An acyl carrier protein presents an antibody with a mixed chemical problem. Its small helical fold is rich in acidic residues, which are costly to strip of water, yet it also exposes nonpolar side chains that favor burial. A binder has to accommodate both on one compact surface.

The target sequence is: MTETRNEVTRPSMTREEIVRALSDIVRDVTDLPSERIDENKAFVADLELDSLRMVQIVVAAEDRFGVTISEEKAWELRTVADAVTWIQDALEPAATHPEHRSRTAGPATSPATGDDR

The starting antibody Fv is: VH: QVQLVQSGAEVKKPGSSVKVSCKASGYTFTRYGTHWVRQAPGQGLEWMGIIIYGYGTLYYNQRFKGRVTITADESTSTAYMELSSLRSEDTAVYYCARSKLLRLILGYWGQGTLVTVSS VL: DIVMTQTPLSLSVTPGQPASISCRSSQSVLMSNNNNMLHWYLQKPGQSPQLLIYKASNYESGVPDRFSGSGSGTDFTLKISRVEAEDVGVYYCMQLVQWPFTFGQGTKLEIK

In silico complex, binder last:
């Protein structure tokens, strides 16, 4: 029996590409013009997003980037830049060993089996 | 193990108030939303509101605005729903439910609390 | 408010026969890139509701293969390929795209 590759191929994205994709998600979820959305903006303090909009952004980002954002981590991503940096790090393969590639879980989050939501 | 255990059934007179509790265990209470949903006898489900203590989130369905108060006590991991100025049409089973994944999908439900409002 | 309309409101099905339940929303529940914030619940007699299907076509653990969900935007369908006695109860669709969250009226499934 031949062992198949279990690794999901994630797109390699530059930081600039991640910024653009996340900004598009924020625009799609909100009424905000693209000009108001940049890396330095805080989701709550600057963009005035409520919890429902934040959940929608998280759901869309997870789907778009193939990542899982725990409830605990979501608390820590205050600005667009914070989210971009976290996504960039989550998309990078482990430095020298593919076995270190998962960064999906805080403890007590859903299993990384996908659609348990 | 995620569990939501609600307070027992209550019989109330019109014009009074009721406060239903929902004690959570098996998870970090402050990180997840607690929804309140009611169901009148033989009727469908009606969403009342949500609290997410750790995010400072509190939303009420406008149908209940002014009569519903949703609160939480972090130290006991307990959510509360208080409905004031009770009417006979408020007779229902009241459920609490915890979000599952992404904070909003109602995946774990309490056993329900029957509140009977009789004149 | 987004109004969720289910049809039919009641079904009586011979065991082994298919069942189909429609849910229509007054506004799109599609958020972005195939994220339909539309969920299906089953409330069995005397029980609390339980999640069956989330985001239109994703299945909760332990949901039998005979259940399927489909649709996008405003029109959604839950199908049971062969109804069994344990499927009896009331089925609700629910939207989570905007406040306030709203349920459909419910579809009561009975075995005849």
């Amino acid at each position: 029996m031949t062992e198949t590759r279990n690794e999901v191929t994630r797109p390699s994205m530059t930081r600039e590409e991640i910024v653009r994709a996340l900004s598009d998600i924020v625009r799609d979820v909100t009424d905000l013009p693209s000009e108001r959305i940049d890396e330095n903006k805080a989701f709550v303090a600057d963009l005035e997003l409520d919890s429902l909009r934040m959940v929608q952004i998280v759901v869309a980002a997870e789907d778009r980037f193939g990542v899982t954002i725990s409830e605990e981590k979501a608390w820590e991503l205050r600005t667009v830049a914070d989210a971009v940096t976290w996504i960039q790090d989550a998309l990078e393969p482990a430095a020298t060993h593919p076995e270190h590639r998962s960064r999906t879980a805080g403890p007590a989050t859903s299993p990384a089996t996908g659609d348990d939501r | 193990q995620v569990q939501l255990v609600q307070s027992g059934a209550e019989v109330k007179k019109p014009g009074s108030s009721v406060k239903v509790s929902c004690k959570a265990s098996g998870y970090t209470f402050t990180r997840y939303g607690t929804h309140w949903v009611r169901q009148a006898p033989g009727q469908g489900l009606e969403w009342m509101g949500i609290i997410i203590y750790g995010y400072g989130t509190l939303y009420y369905n406008q149908r209940f605005k002014g009569r519903v108060t949703i609160t939480a006590d972090e130290s006991t991991s307990t959510a509360y729903m208080e409905l004031s100025s009770l009417r006979s049409e408020d007779t229902a089973v009241y459920y609490c439910a915890r979000s599952k994944l992404l904070r909003l999908i109602l995946g774990y439900w309490g056993q329900g609390t029957l509140v009977t409002v009789s004149s | 408010d987004i109004v969720m309309t289910q049809t039919p409101l009641s079904l009586s099905v011979t065991p082994g026969q298919p069942a189909s339940i429609s849910c229509r929303s007054s506004q799109s529940v599609l958020m972005s890139n195939n994220n339909n914030m539309l969920h299906w619940y089953l409330q069995k007699p005397g029980q609390s509701p339980q999640l069956l299907i989330y985001k239109a076509s994703n299945y909760e653990s332990g949901v039998p293969d005979r259940f399927s969900g489909s649709g996008s935007g405003t029109d959604f369908t839950l199908k049971i390929s062969r109804v069994e006695a344990e499927d009896v109860g009331v089925y609700y669709c629910m939207q989570l795209v905007q406040w306030p969250f709203t349920f459909g009226q419910g579809t009561k499934l009975e075995i005849k």

Residues are numbered sequentially along each chain, and those of the antibody are marked heavy or light. All structures here are models, and every effect on binding is predicted from them rather than measured.

## Light N35→R

Light N35, in CDR-L1, rests against target V59. For the N35→R variant, the interface is predicted to be far weaker than that of the starting design. The model finds no reliable placement for the antibody, so new contacts cannot be assigned. A long, charged side chain may fit poorly beside this valine, and the asparagine stays.

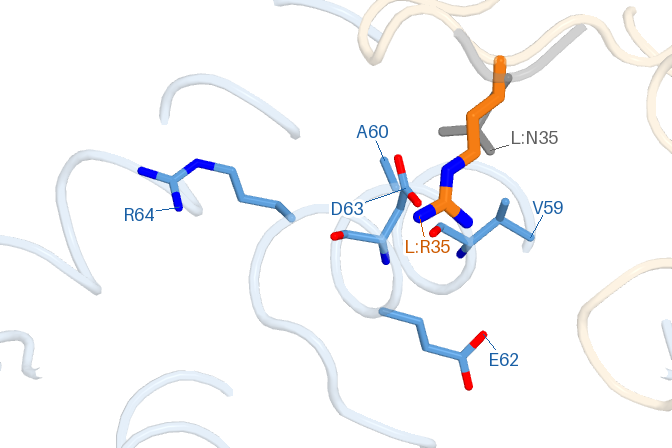
Light N35→R is laid onto the earlier pose, with the old side chain in gray, the new one in orange and target V59, A60, E62, D63 and R64 in blue. Only one of the repeated predictions is pictured each time, with dashes for its possible hydrogen bonds; the description keeps to bonds found in a majority of the models.

## Light N33→G

Light N33, in the same loop, only grazes target D63. If N33→G is applied, binding is predicted to go up, and this becomes the best design so far. The glycine remains at the margin of D63, but the antibody shifts on the target. With no new contact to explain the gain, one possibility is that a more permissive backbone lets the loop settle differently.

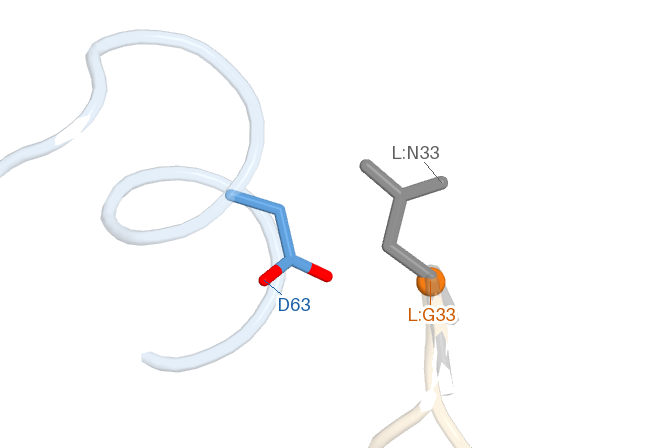
Light N33→G is shown near target D63, with the old binder laid onto the new pose.

## Light M31→F

Light M31 lies against target V55, Q56 and V59. The M31→F mutation makes no clear difference to predicted binding and is not kept. In a shifted pose, the phenylalanine meets target V29 and Q56. The backbone of light V97 gains a hydrogen bond to target Q56, while light S32 leaves target A60, and these exchanges may roughly cancel.

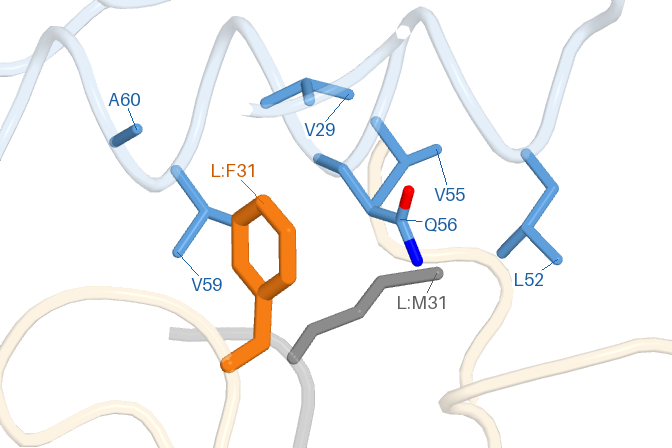
Light M31→F is shown with target V29, L52, V55, Q56, V59 and A60.

## Heavy Y55→I

Heavy Y55, in CDR-H2, packs against target W75. For the Y55→I variant, predicted binding persists essentially unchanged. The pose moves, but isoleucine still reaches the tryptophan, which suggests that nonpolar bulk can serve here without an aromatic ring. The tyrosine is retained.

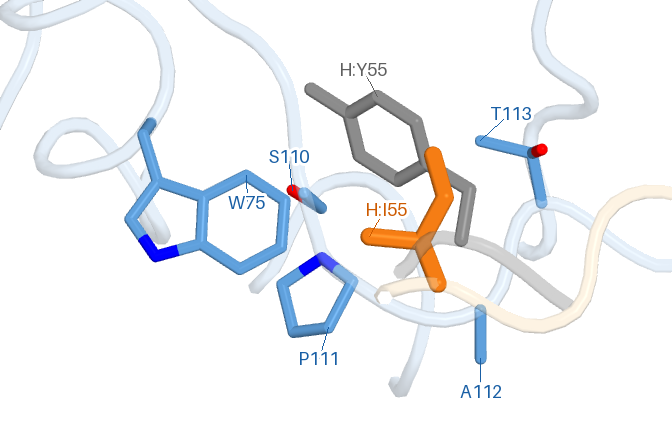
Heavy Y55→I is shown with target W75 and S110 to T113, with the old binder laid onto the new pose.

## Light G33→K

Light G33 makes only glancing contact with target D63. The G33→K variant is predicted to bind about as well as the best design so far. Lysine likewise just brushes D63 and forms no salt bridge, perhaps because both charges stay solvated. Glycine is kept, although the result shows that its flexibility is not the only way to improve on asparagine.

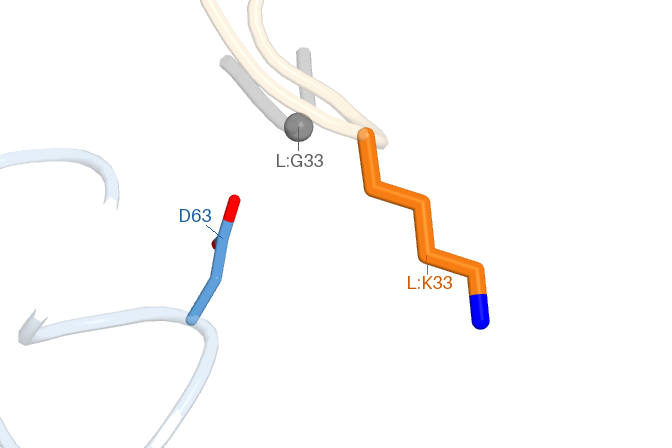
Light G33→K is shown beside target D63.

## Light Y59→Q

Light Y59, in CDR-L2, has no consistent contact with the target. If it is replaced by glutamine, binding is expected to stay flat. The new residue finds no steady partner either. A shift in pose gives heavy R31 a salt bridge to target E72 and brings heavy L104 against target S51, but neither yields a net advantage, so the mutation is dropped.

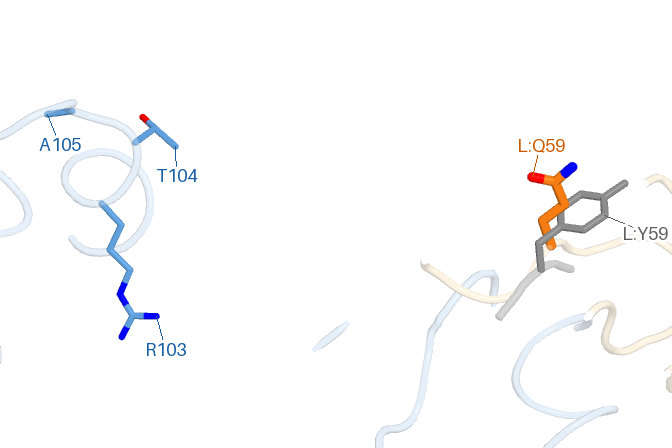
Light Y59→Q is shown with target R103, T104 and A105.

## Light E60→Y

Light E60 lies near the like charge of target D116 in the starting design and has no stable contact in the best design so far. The E60→Y mutation makes predicted binding far stronger and is carried forward alongside light N33→G.

The tyrosine packs against D116, in the target's acidic C-terminal tail, and the pose adjusts. Heavy R98 now hydrogen-bonds to the backbone of target D116, while heavy K100 lies against target D115 and bonds to its backbone. Removing a negative charge probably eases the tail's approach, and the ring offers it a surface to rest on. This one substitution cannot separate the two effects.

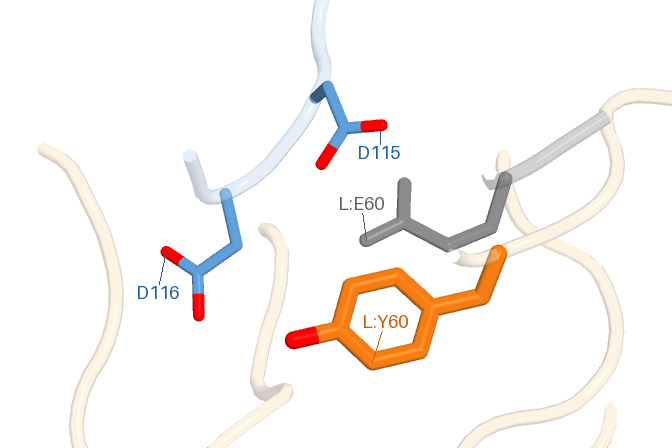
Light E60→Y is shown with target D115 and D116.

## Light G33→Y

Light G33 still sits at the edge of target D63. For the G33→Y variant, predicted binding deteriorates, and glycine stays. The tyrosine packs against D63 and makes a backbone hydrogen bond to it, but heavy I105 loses its contact with target D116. Since lysine is tolerated here, the cost may come from fitting in a broad, rigid ring at the expense of another part of the interface.

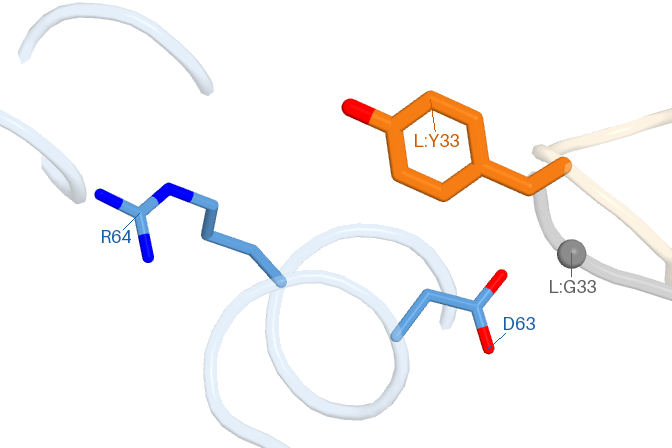
Light G33→Y is shown with target D63 and R64.

## Light F101→I

Light F101, in CDR-L3, presses against target L52. For the F101→I variant, the modelled interface is far weaker, and the mutation is rejected. Isoleucine holds no steady contact, and the antibody shifts. Light V97 gains backbone hydrogen bonds to target R53 and Q56, but heavy R98, K100 and R103 lose contacts with target D116, E71 and I69, respectively. The reach of the phenyl ring toward L52 appears to help position both chains.

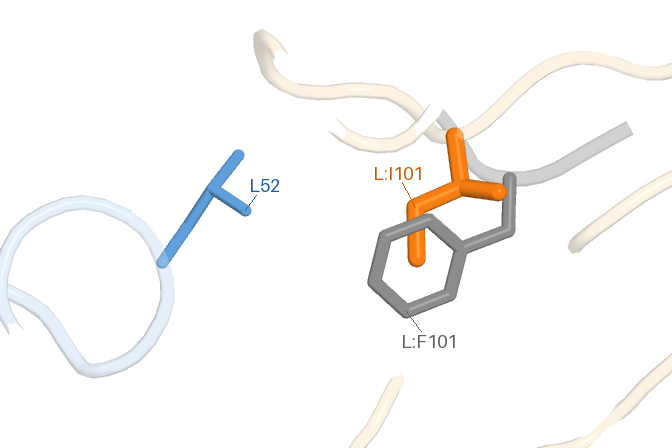
Light F101→I is shown with target L52.

## Light L96→M

Light L96, also in CDR-L3, scarcely reaches target L52. If L96→M is applied, predicted binding rises, making this the best design so far. Methionine itself touches L52 only lightly, and the changes appear in the heavy chain. There, I52 gains packing with target W75, and T57 and R103 gain hydrogen bonds to the backbones of target S51 and D115, respectively. Heavy K100 gives up its contacts with target D115 and its bond to target R117. The benefit seems indirect, possibly arising from how the flexible side chain supports neighboring loops.

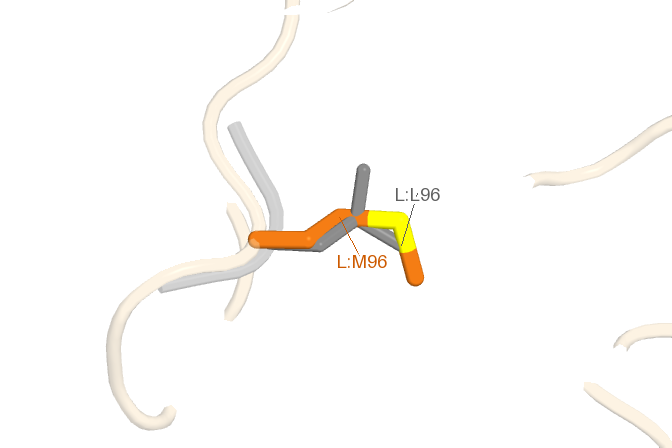
Light L96→M is shown with no target residue close enough to be drawn.

## Heavy R103→T

Heavy R103, in CDR-H3, forms a salt bridge with target D116 and hydrogen-bonds to the backbone of target T113, G114 and D115. Its own backbone bonds to target E71. The R103→T mutation leaves computed binding about the same and is not adopted.

Threonine keeps the backbone bond to E71 and adds one from its side chain. Heavy K100 and G107 gain contacts with the tail, while light Y60 leaves target G114 and light S61 leaves target D115. The tail apparently has alternative partners, so even a well-connected arginine can be replaced.

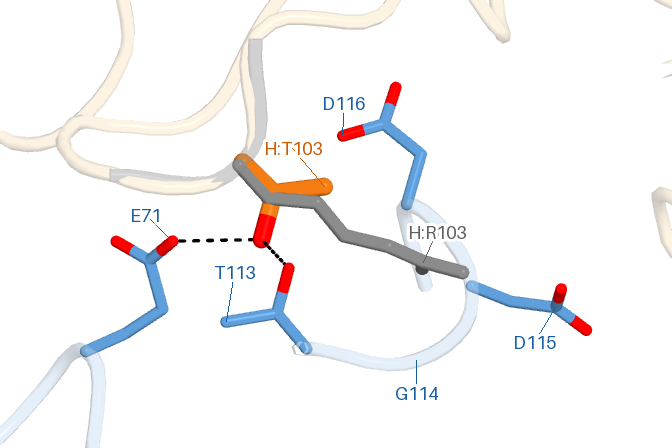
Heavy R103→T is shown with target E71 and T113 to D116.

## Light W99→S

Light W99 packs against target D50 and L52 and hydrogen-bonds to D50. For the W99→S variant, predicted binding deteriorates sharply, and the tryptophan stays. No dependable pose emerges, so the reason must be inferred from the original contacts. An indole supplies both a broad nonpolar face and a hydrogen-bond donor, and serine is probably too small to serve the leucine and the aspartate together.

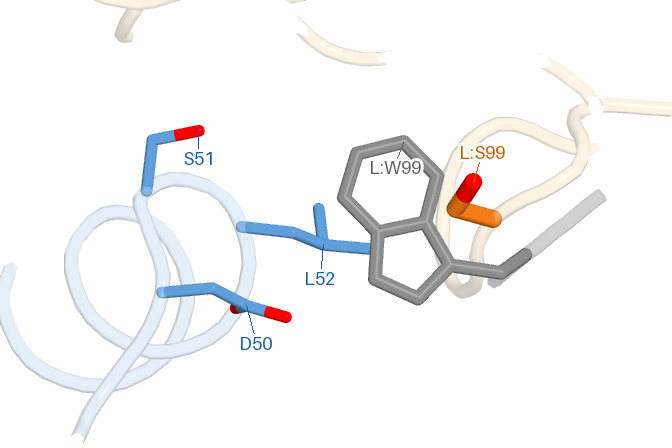
Light W99→S is shown with target D50, S51 and L52.

## Heavy R31→V

Heavy R31, in CDR-H1, lies against target W75. The R31→V variant is predicted to bind far worse and is set aside. Valine still touches W75, but in an altered pose that separates heavy I52 from that residue and heavy Y55 from target V44 and S51. New packing by heavy Y32 and L101 does not compensate. The long arginine side chain may reach the tryptophan from a position that also suits CDR-H2, which a short, branched one cannot do.

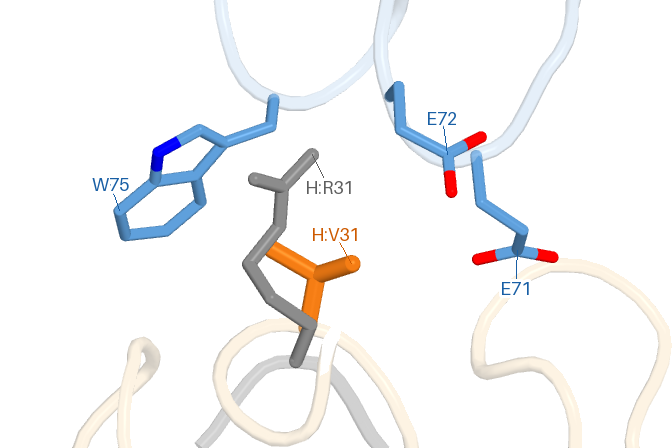
Heavy R31→V is shown with target E71, E72 and W75.

## Heavy G54→I

Heavy G54, in CDR-H2, just skims target W75. If G54→I is applied, binding is predicted to fall steeply, so glycine is retained. Isoleucine does pack against W75, but heavy I52 loses its own contact there, and heavy T57 loses its hydrogen bonds to target S51. The added bulk probably displaces its neighbors or disturbs a loop shape that depends on glycine.

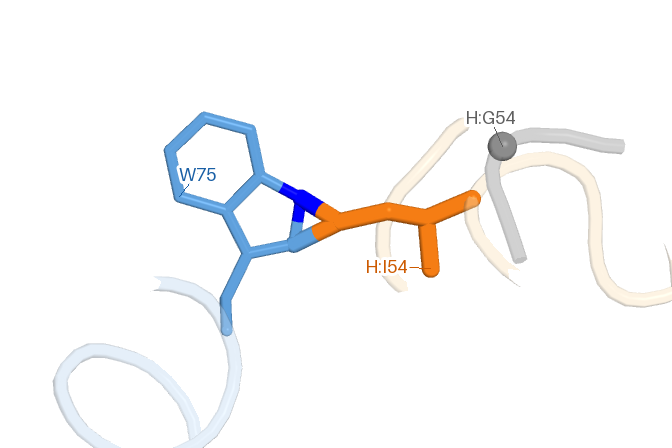
Heavy G54→I is shown with target W75.

## Heavy Y108→Q

Heavy Y108, in CDR-H3, rests against target D116. The Y108→Q mutation weakens predicted binding and is not kept. Glutamine makes no lasting contact, heavy R98 and R103 lose their respective hydrogen bond and salt bridge to target D116, and light S61 parts from target D115. The ring likely holds the tail where these other residues can reach it.

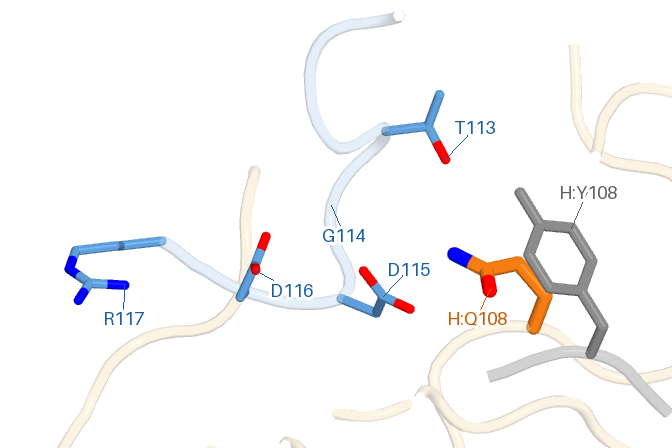
Heavy Y108→Q is shown with target T113 to R117.

## What the predictions favor

The best design overall carries light N33→G + E60→Y + L96→M and is predicted to bind far better than the starting design.

Its sequence is: VH: QVQLVQSGAEVKKPGSSVKVSCKASGYTFTRYGTHWVRQAPGQGLEWMGIIIYGYGTLYYNQRFKGRVTITADESTSTAYMELSSLRSEDTAVYYCARSKLLRLILGYWGQGTLVTVSS VL: DIVMTQTPLSLSVTPGQPASISCRSSQSVLMSGNNNMLHWYLQKPGQSPQLLIYKASNYYSGVPDRFSGSGSGTDFTLKISRVEAEDVGVYYCMQMVQWPFTFGQGTKLEIK

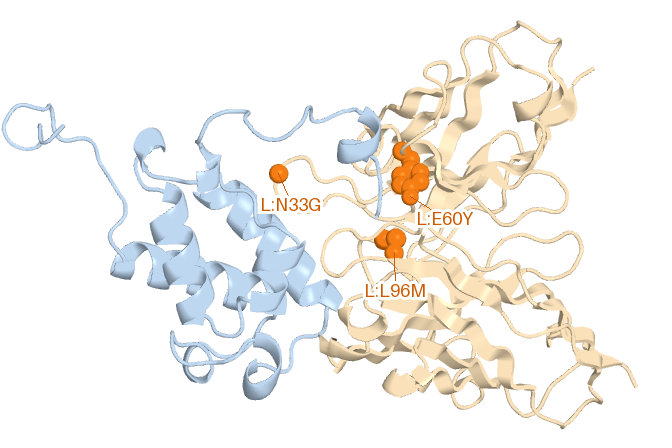
The final complex is shown with the target in pale blue, the binder in pale orange and the side chains that differ from the start as orange spheres.

On the target's helical body, the predictions favor large aromatic residues at light W99 and F101, against target L52, with methionine nearby at light 96. Around target W75 they favor the long arginine at heavy 31 and glycine at heavy 54, while heavy 55 accepts tyrosine or isoleucine. Heavy L101, L102 and L104 cover further nonpolar surface in the model, although no design tests them.

At the acidic tail, the predictions favor tyrosines at light 60 and heavy 108, both against target D116. Basic CDR-H3 residues add hydrogen bonds to the tail's backbone, but threonine does about as well as arginine at heavy 103. Elsewhere, light 31 accepts methionine or phenylalanine, and light 33 does better with glycine or lysine than with asparagine or tyrosine.

The predictions disfavor glutamate at light 60, arginine at light 35, and the smaller side chains tried at light 99, light 101, heavy 31 and heavy 108. They also disfavor added bulk that gains a local contact while costing others, as with isoleucine at heavy 54 and tyrosine at light 33.